# Fitting a minibinder to the strands of a DUF6314 domain

How does a small protein grip a surface where greasy side chains lie among charged ones? This site, on a DUF6314 domain-containing protein from Rhodovibrio, mixes aromatic rings and methionines with arginines and acids, so covering a hydrophobic patch risks burying a charge.

The target: MPVYDLCAFFVGRWAIVREIEDRRAGVRHVMRGSGTFALPSGDPAGLLYDETVTWRPAGQEMTGTRRYRIANLAGARAEVLFDDGRPFHALDLSAGTCAVHHDCPPDVYDGLYRVLDTDRFTVRWAVTGPRKDSVLMTTFKREP

The starting 64-residue binder: MEDREAVVIDLNLDDDEIKKVVEENPDILLPVVLFFRSFPGYDAFDKDGKLVASIKDNLIRLYR

The predicted pose of the binder on its target:
């Protein structure tokens, strides 16, 4: 489904399920939690993405967090940055899908966004490198 | 107030080198360290809400 207003689409709280296939280690993980896209106080030009998930590596419950900045919002387009302002990838959902790319030499991160409907999107990452071989599939479902 | 010490691991080290560092730090589990190879940035907390690992690029900080 095309998205012409990223801000209107993303803003709010999303339930997350992330499936991780670590092909190098021969293991699979499932993370569950939430992600929130919010307008920072006094700055309508960007969103802050905050994620909190849980999973049970080796039978022990852990919580994971990460933060992104969604900057230079213009209709269907934005720049996704790490929390420290370093570039992560560009984003354009005008076609309802977007192939994205991030280099962290010697590793490569290839991503694909897919908007399924007004309340669901997925992001798939393929991570490859000398010591890395994994696929991450994240499903986002808008919370009421 | 005391700053927490961290063991810094380059995730591009071979698996035997990472395993050795993890064995010297019994509160850290190898599957947790290898898990972070899938993320270019992440923070991990134990069941008590204590930060135990932080990854940025290919460096993981393991807190004691």
């Amino acid at each position: 489904m095309p998205v012409y207003d990223l801000c209107a689409f993303f803003v709010g709280r999303w339930a997350i399920v992330r499936e991780i296939e670590d092909r190098r280690a021969g293991v699979r993980h499932v993370m569950r939690g939430s992600g929130t896209f919010a307008l920072p106080s006094g700055d309508p030009a960007g969103l802050l993405y905050d994620e909190t998930v849980t999973w049970r590596p080796a039978g022990q419950e852990m919580t994971g967090t990460r933060r992104y900045r969604i900057a230079n919002l213009a209709g269907a387009r934005a720049e996704v940055l790490f929390d420290d302002g370093r570039p992560f990838h560009a984003l354009d959902l005008s076609a309802g899908t977007c192939a994205v790319h991030h280099d962290c030499p010697p590793d490569v991160y290839d991503g694909l966004y897919r908007v399924l409907d007004t309340d669901r999107f997925t992001v798939r990452w393929a991570v490859t490198g000398p010591r890395k071989d994994s696929v991450l599939m994240t499903t986002f479902k808008r919370e009421p | 107030m005391e700053d927490r010490e961290a063991v810094v691991i380059d995730l591009n080290l071979d698996d035997d080198e990472i395993k050795k560092v993890v064995e010297e730090n019994p509160d850290i589990l190898l599957p947790v360290v290898l898990f972070f190879r899938s993320f270019p940035g992440y923070d991990a907390f134990d069941k008590d809400g204590k930060l135990v690992a932080s990854i940025k690029d290919n460096l993981i900080r393991l807190y004691r």

All structures and binding effects here are computed, and only experiments could confirm them. Each variant is built from the best design so far and compared with it.

## The central helix and its flanking loops

With L34I+R37H+F39Y, the modelled interface deteriorates. Binder Ile34 reaches target Met31 and Trp55, and His37 hydrogen-bonds to target Asp22. But binder Phe39 lay against target Arg18, Ile20, Met31 and Leu136, and Tyr39 leaves them for Tyr109, which may outweigh those additions.

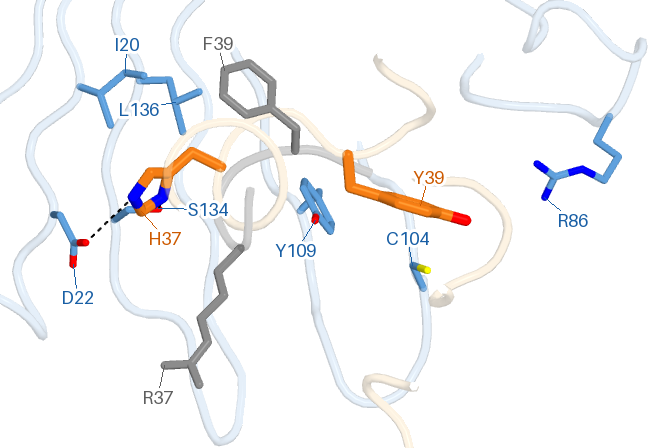
F39Y and R37H near target Ile20, Asp22 and Tyr109, with old side chains gray, new ones orange and target residues blue. Dashes in these pictures mark polar contacts in a single prediction; the text counts only contacts that most of the models share.

F39Y+Y42F is expected to hurt. This time binder Tyr39 stays put and hydrogen-bonds to target Arg18. Removing the hydroxyl from binder Tyr42, however, forfeits its bonds to target Arg18 and Glu51, perhaps leaving the acid poorly satisfied beside a nonpolar ring.

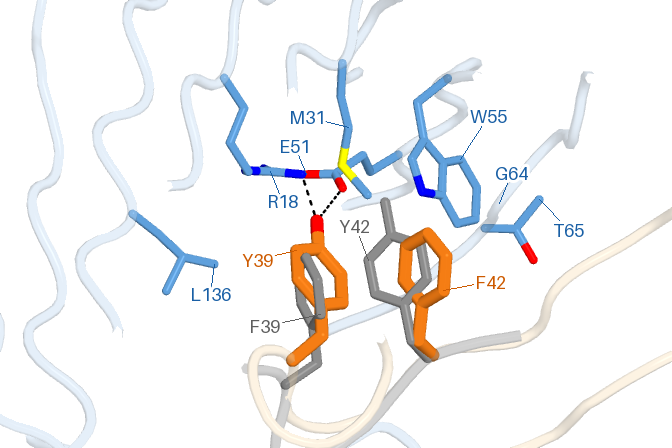
Y42F and F39Y with target Arg18, Met31 and Glu51.

D14E makes little predicted difference. The longer binder side chain turns a glancing contact with target Arg131 into a salt bridge, but ion pairs between loops often gain little in competition with water.

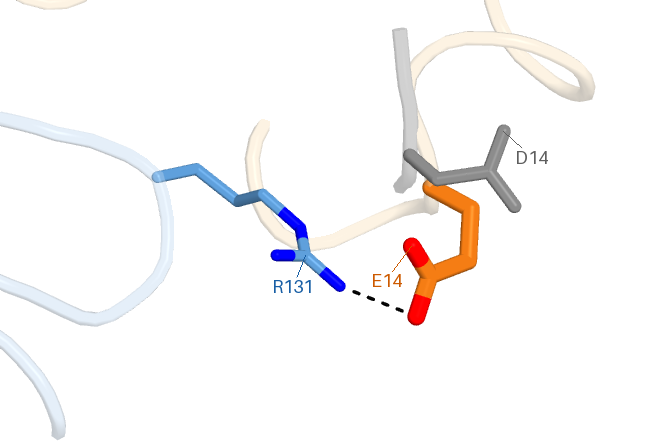
D14E beside target Arg131.

V32A+F45I brings a large predicted loss. Binder Ala32 no longer reaches target Pro57 and Met62. Binder Ile45 keeps the backbone hydrogen bond to target Thr63 and the contact with Thr65, but stops packing against Thr63. Both replacements remove hydrophobic surface, so either could be responsible.

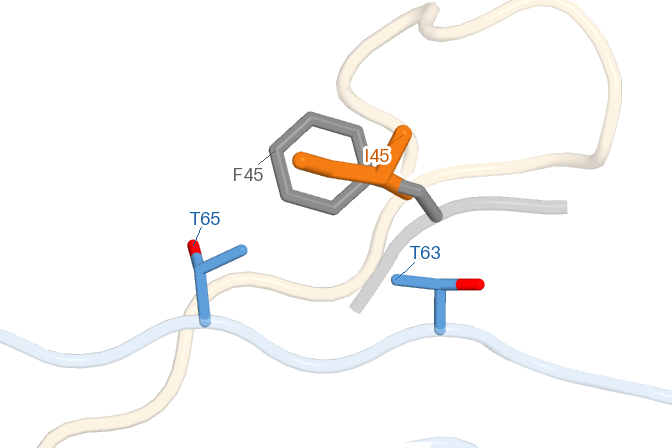
F45I with target Thr63 and Thr65.

## Around the target's aromatic pocket

The modelled interface improves with N12Q+N25F+P40L, which becomes the best design so far. Binder Leu40 keeps proline's contacts with target Phe82, Phe88 and Tyr109 and extends to His102 and Cys104, apparently filling this pocket better. Binder Gln12 adds hydrogen bonds to target Asp107 and, through backbone, Arg131, while Phe25 makes no lasting contact. Their separate contributions are unknown.

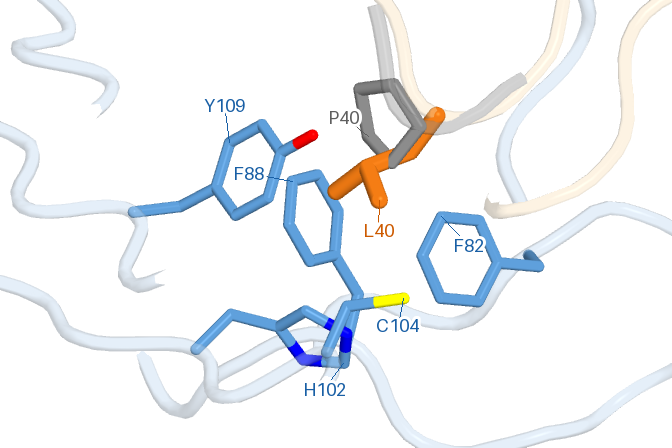
P40L among target Phe82, Phe88, His102, Cys104 and Tyr109.

S38D+N58D is predicted to destabilize the complex. Binder Asp38 retains serine's hydrogen bond to target Ser134 but sits near Asp22. Binder Asp58 loses asparagine's bonds to target Asp107 and Lys132 and puts its charge beside Asp107. Repulsion between acids is plausible at both positions.

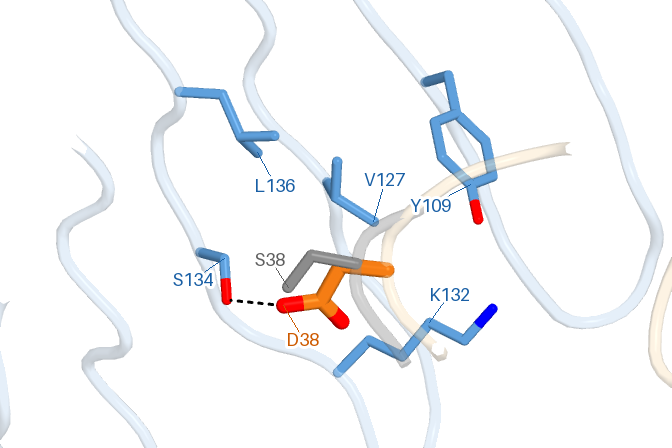
S38D near target Tyr109, Ser134 and Leu136.

I28V+D43S+D57G leaves the prediction about level. Binder Val28 trades target Met62 for Pro57, and Ser43 preserves the backbone bond to target Thr65, which needs no particular side chain. Binder Gly57 gives up a salt bridge to target Arg86 without evident net cost.

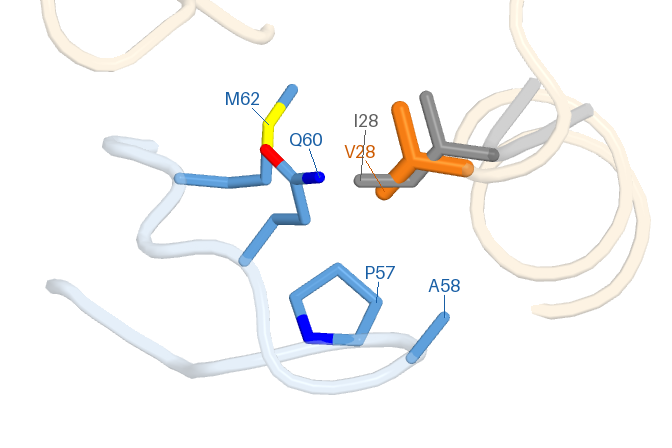
I28V near target Pro57, Gln60 and Met62.

For Q12K+L40Y, the result is a predicted loss. Binder Lys12 lacks glutamine's hydrogen bond to target Asp107. Binder Tyr40 gains one to target His102 but loses touch with Phe88, so a rigid ring may fit the pocket less well than leucine.

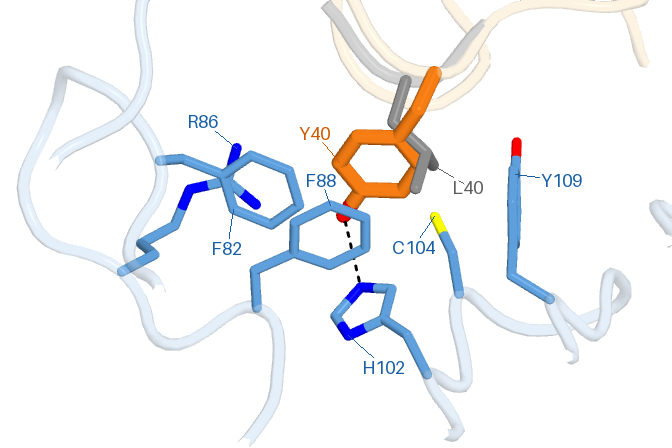
L40Y among target Phe82, Phe88, His102 and Tyr109.

## The paired strand and the hydrophobic face

F35Y+D43Y+N58F is expected to hurt badly. The binder cannot be placed reliably, so its new contacts are unknown. Previously, binder Phe35 covered a largely hydrophobic patch, Asp43 paired with target Thr65, and Asn58 bonded to target Asp107 and Lys132. Any of the new side chains could be disruptive.

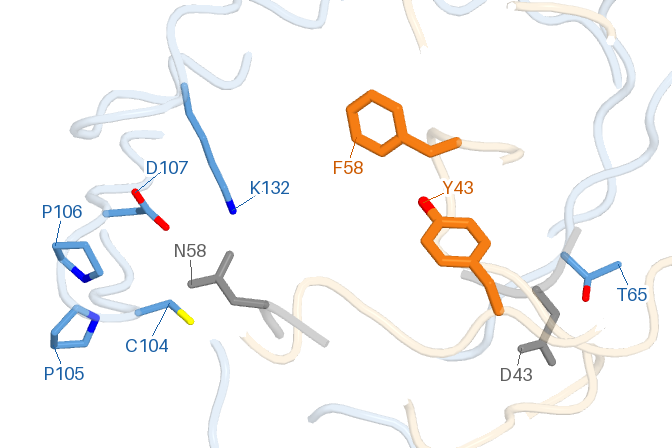
N58F and D43Y, laid onto the earlier design's pose, near target Thr65, Asp107 and Lys132.

A44L is essentially neutral in the model. Binder Leu44 rests against target Trp55, which alanine only grazed, and Lys47 gains a backbone bond to target Glu61. Meanwhile binder Tyr42 slips off target Met31, possibly offsetting the extra contact.

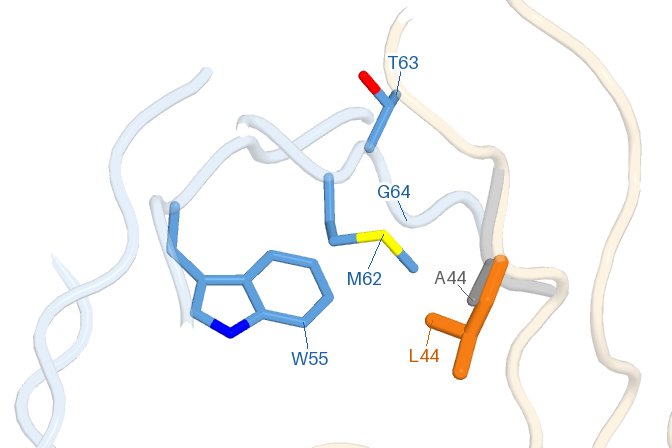
A44L with target Trp55, Met62, Thr63 and Gly64.

R37K+Y42I also leaves the modelled interface much as it was. Binder Lys37, like arginine, remains near the positive target Arg24. Binder Ile42 touches only target Gly64, abandoning tyrosine's broad packing and its bonds to Arg18 and Glu51. Binder Phe39 newly reaches target Arg66, perhaps compensating.

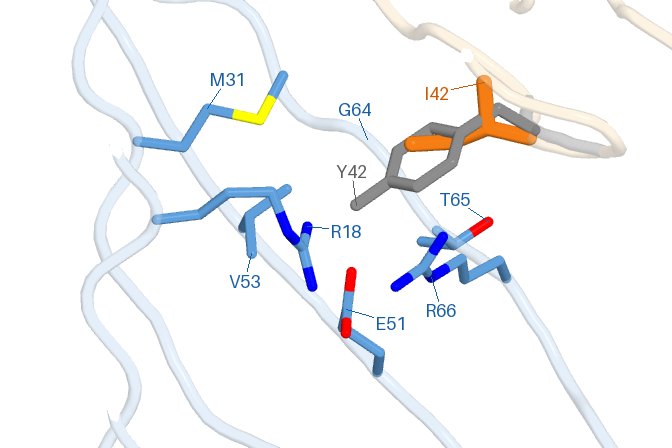
Y42I near target Arg18, Glu51, Gly64 and Arg66.

F35I is predicted to stabilize the complex and is carried forward. Binder Ile35 keeps target His29 and Trp55 but, in this model, releases Ile20 and Met31, while binder Pro31 meets target Pro57. The smaller side chain may let the helix settle better, though contacts alone do not explain the gain.

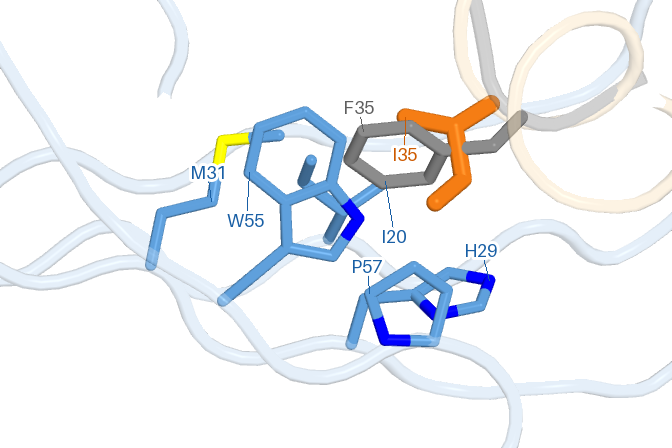
F35I among target Ile20, His29, Met31, Trp55 and Pro57.

With D14L+F39L+K47F comes a predicted loss. Binder Leu14 leans on target Arg131, and Phe47, like lysine, only skims target Glu61. Binder Leu39 makes just faint contact with target Arg18, Ile20, Met31 and Leu136, suggesting it is too small to replace the ring. Neighboring binder Leu40 also loses target His102.

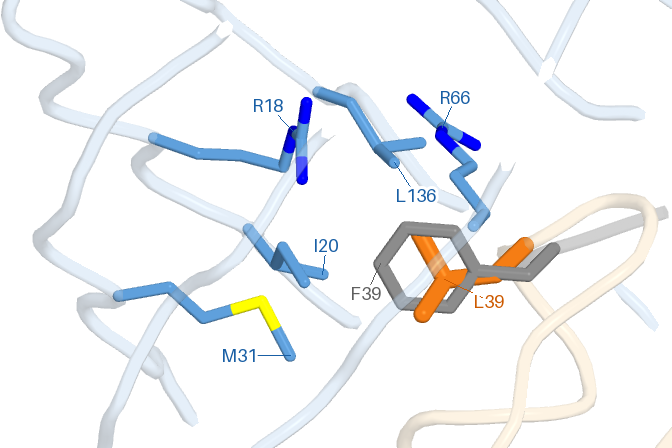
F39L with target Arg18, Ile20, Met31, Arg66 and Leu136.

## The charged rim and the strand beside it

N58L makes the modelled interface deteriorate sharply, leaving no dependable binding arrangement. Leucine is about asparagine's size but cannot make its side-chain hydrogen bonds. This lone replacement suggests that the binder needs an amide between target Asp107 and Lys132, consistent with the earlier losses involving aspartate and phenylalanine there.

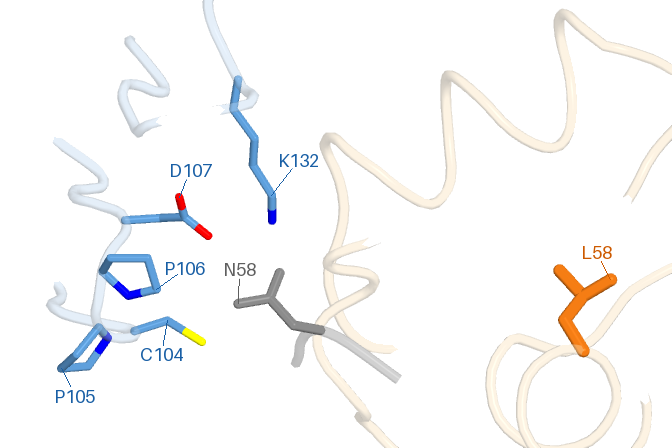
N58L, laid onto the earlier design's pose, near target Asp107 and Lys132.

D14E+Y42M is expected to help, and both replacements are kept. Binder Glu14 again forms a salt bridge with target Arg131. Flexible Met42 lies along target Gly64 and Arg66 without tyrosine's hydrogen bonds, and binder Phe39 also reaches Arg66. D14E alone was neutral in an earlier design, which points toward methionine, although the combination may matter.

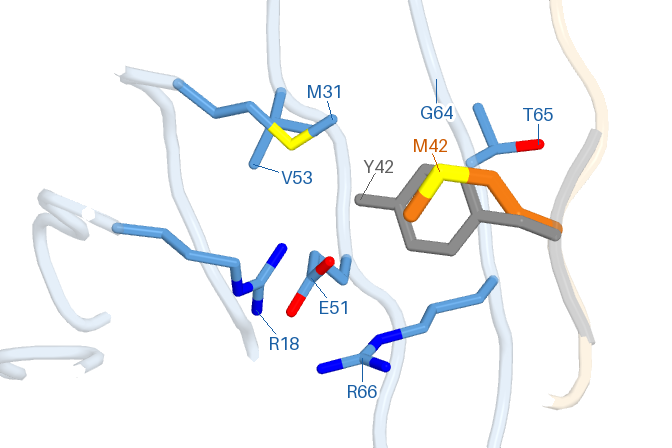
Y42M near target Arg18, Glu51, Gly64 and Arg66.

L13F+L34F produces no clear predicted change. Binder Phe13 and Phe34 only brush target Arg131 and Asp22, respectively, as the leucines did. Extra bulk seems to add little where it meets so little target surface.

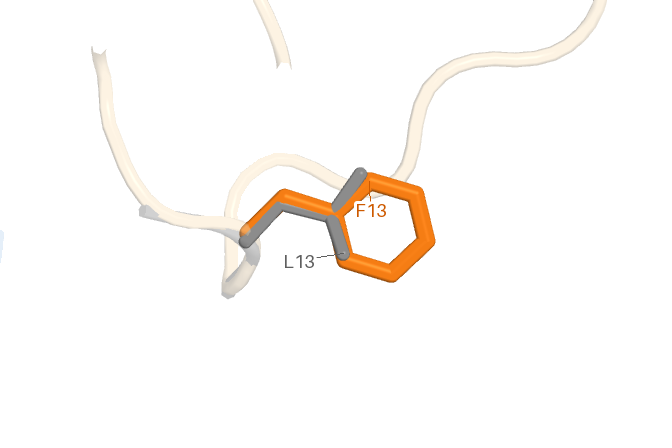
L13F, with no target residue close enough to be drawn.

R37W+M42F is predicted to destabilize the complex substantially. Binder Trp37 removes the like charge near target Arg24 and lies against Lys132. Binder Phe42 spreads over target Met31, Val53 and Trp55, beyond methionine's reach. These contacts look favorable and leave the loss unexplained, though the earlier Phe42 variant also lost ground.

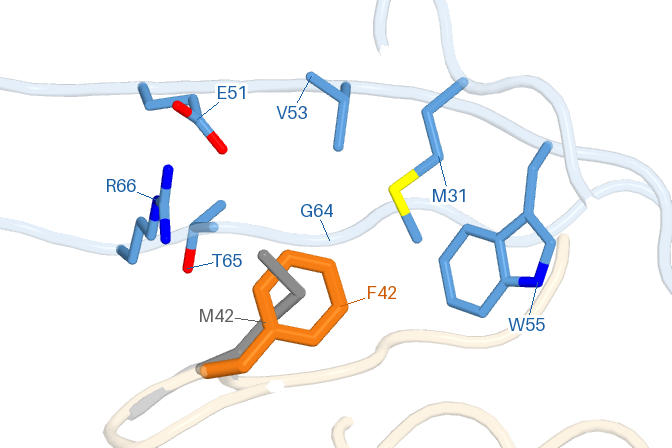
M42F among target Met31, Glu51, Val53, Trp55 and Arg66.

The modelled interface deteriorates with E14Y. Binder Tyr14 touches and hydrogen-bonds to target Arg131 but cannot form a salt bridge. Farther away, binder Ile28 loses target Pro57 and Gln60 as the helix's contacts shift. Since that bridge added little earlier, this rearrangement may matter too.

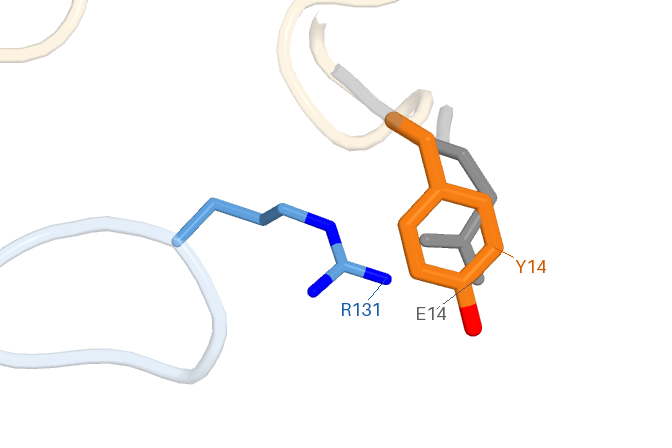
E14Y beside target Arg131.

## What this target wants

The best design overall carries N12Q+D14E+N25F+F35I+P40L+Y42M. Its modelled interface is confident and greatly improved over the start, and in this model binder Ile35 also reaches target Ile20 and Met31.

Its sequence: MEDREAVVIDLQLEDDEIKKVVEEFPDILLPVVLIFRSFLGMDAFDKDGKLVASIKDNLIRLYR

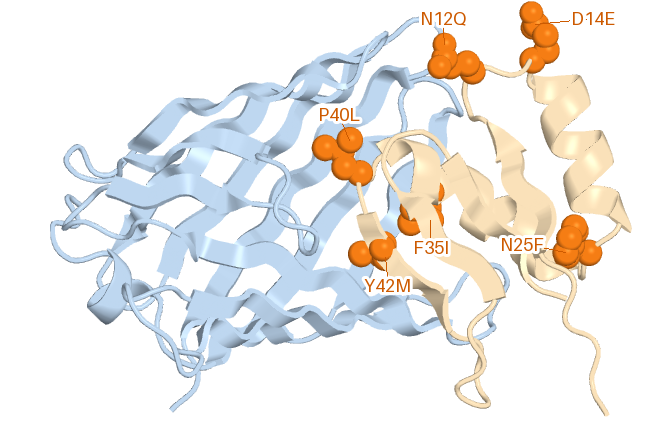
The final complex, with the target pale blue, the binder pale orange and side chains that differ from the start as orange spheres.

The predictions favor a hydrophobic center with well-fitted side chains: binder Ile35 against target His29 and Trp55, Phe39 over target Ile20, Met31 and Leu136, and Leu40 in the pocket lined by target Phe82, Phe88 and Tyr109. Binder Val32 and Phe45 appear worth keeping, along with the backbone pairing of positions 43 and 45 to target Thr65 and Thr63. Flexible methionine appears to suit binder position 42.

At the rim, the clearest predicted requirement is binder Asn58, bridging target Asp107 and Lys132. Binder Ser38 supplies an uncharged partner for target Ser134, and glutamate is preferred to tyrosine at position 14, facing target Arg131.

The predictions disfavor a hydrophobic residue at binder position 58. With less certainty, because the replacements came in groups, they also argue against acids at 38 and 58, tyrosine or leucine at 39, tyrosine at 40, phenylalanine at 42, and smaller side chains at 32 and 45.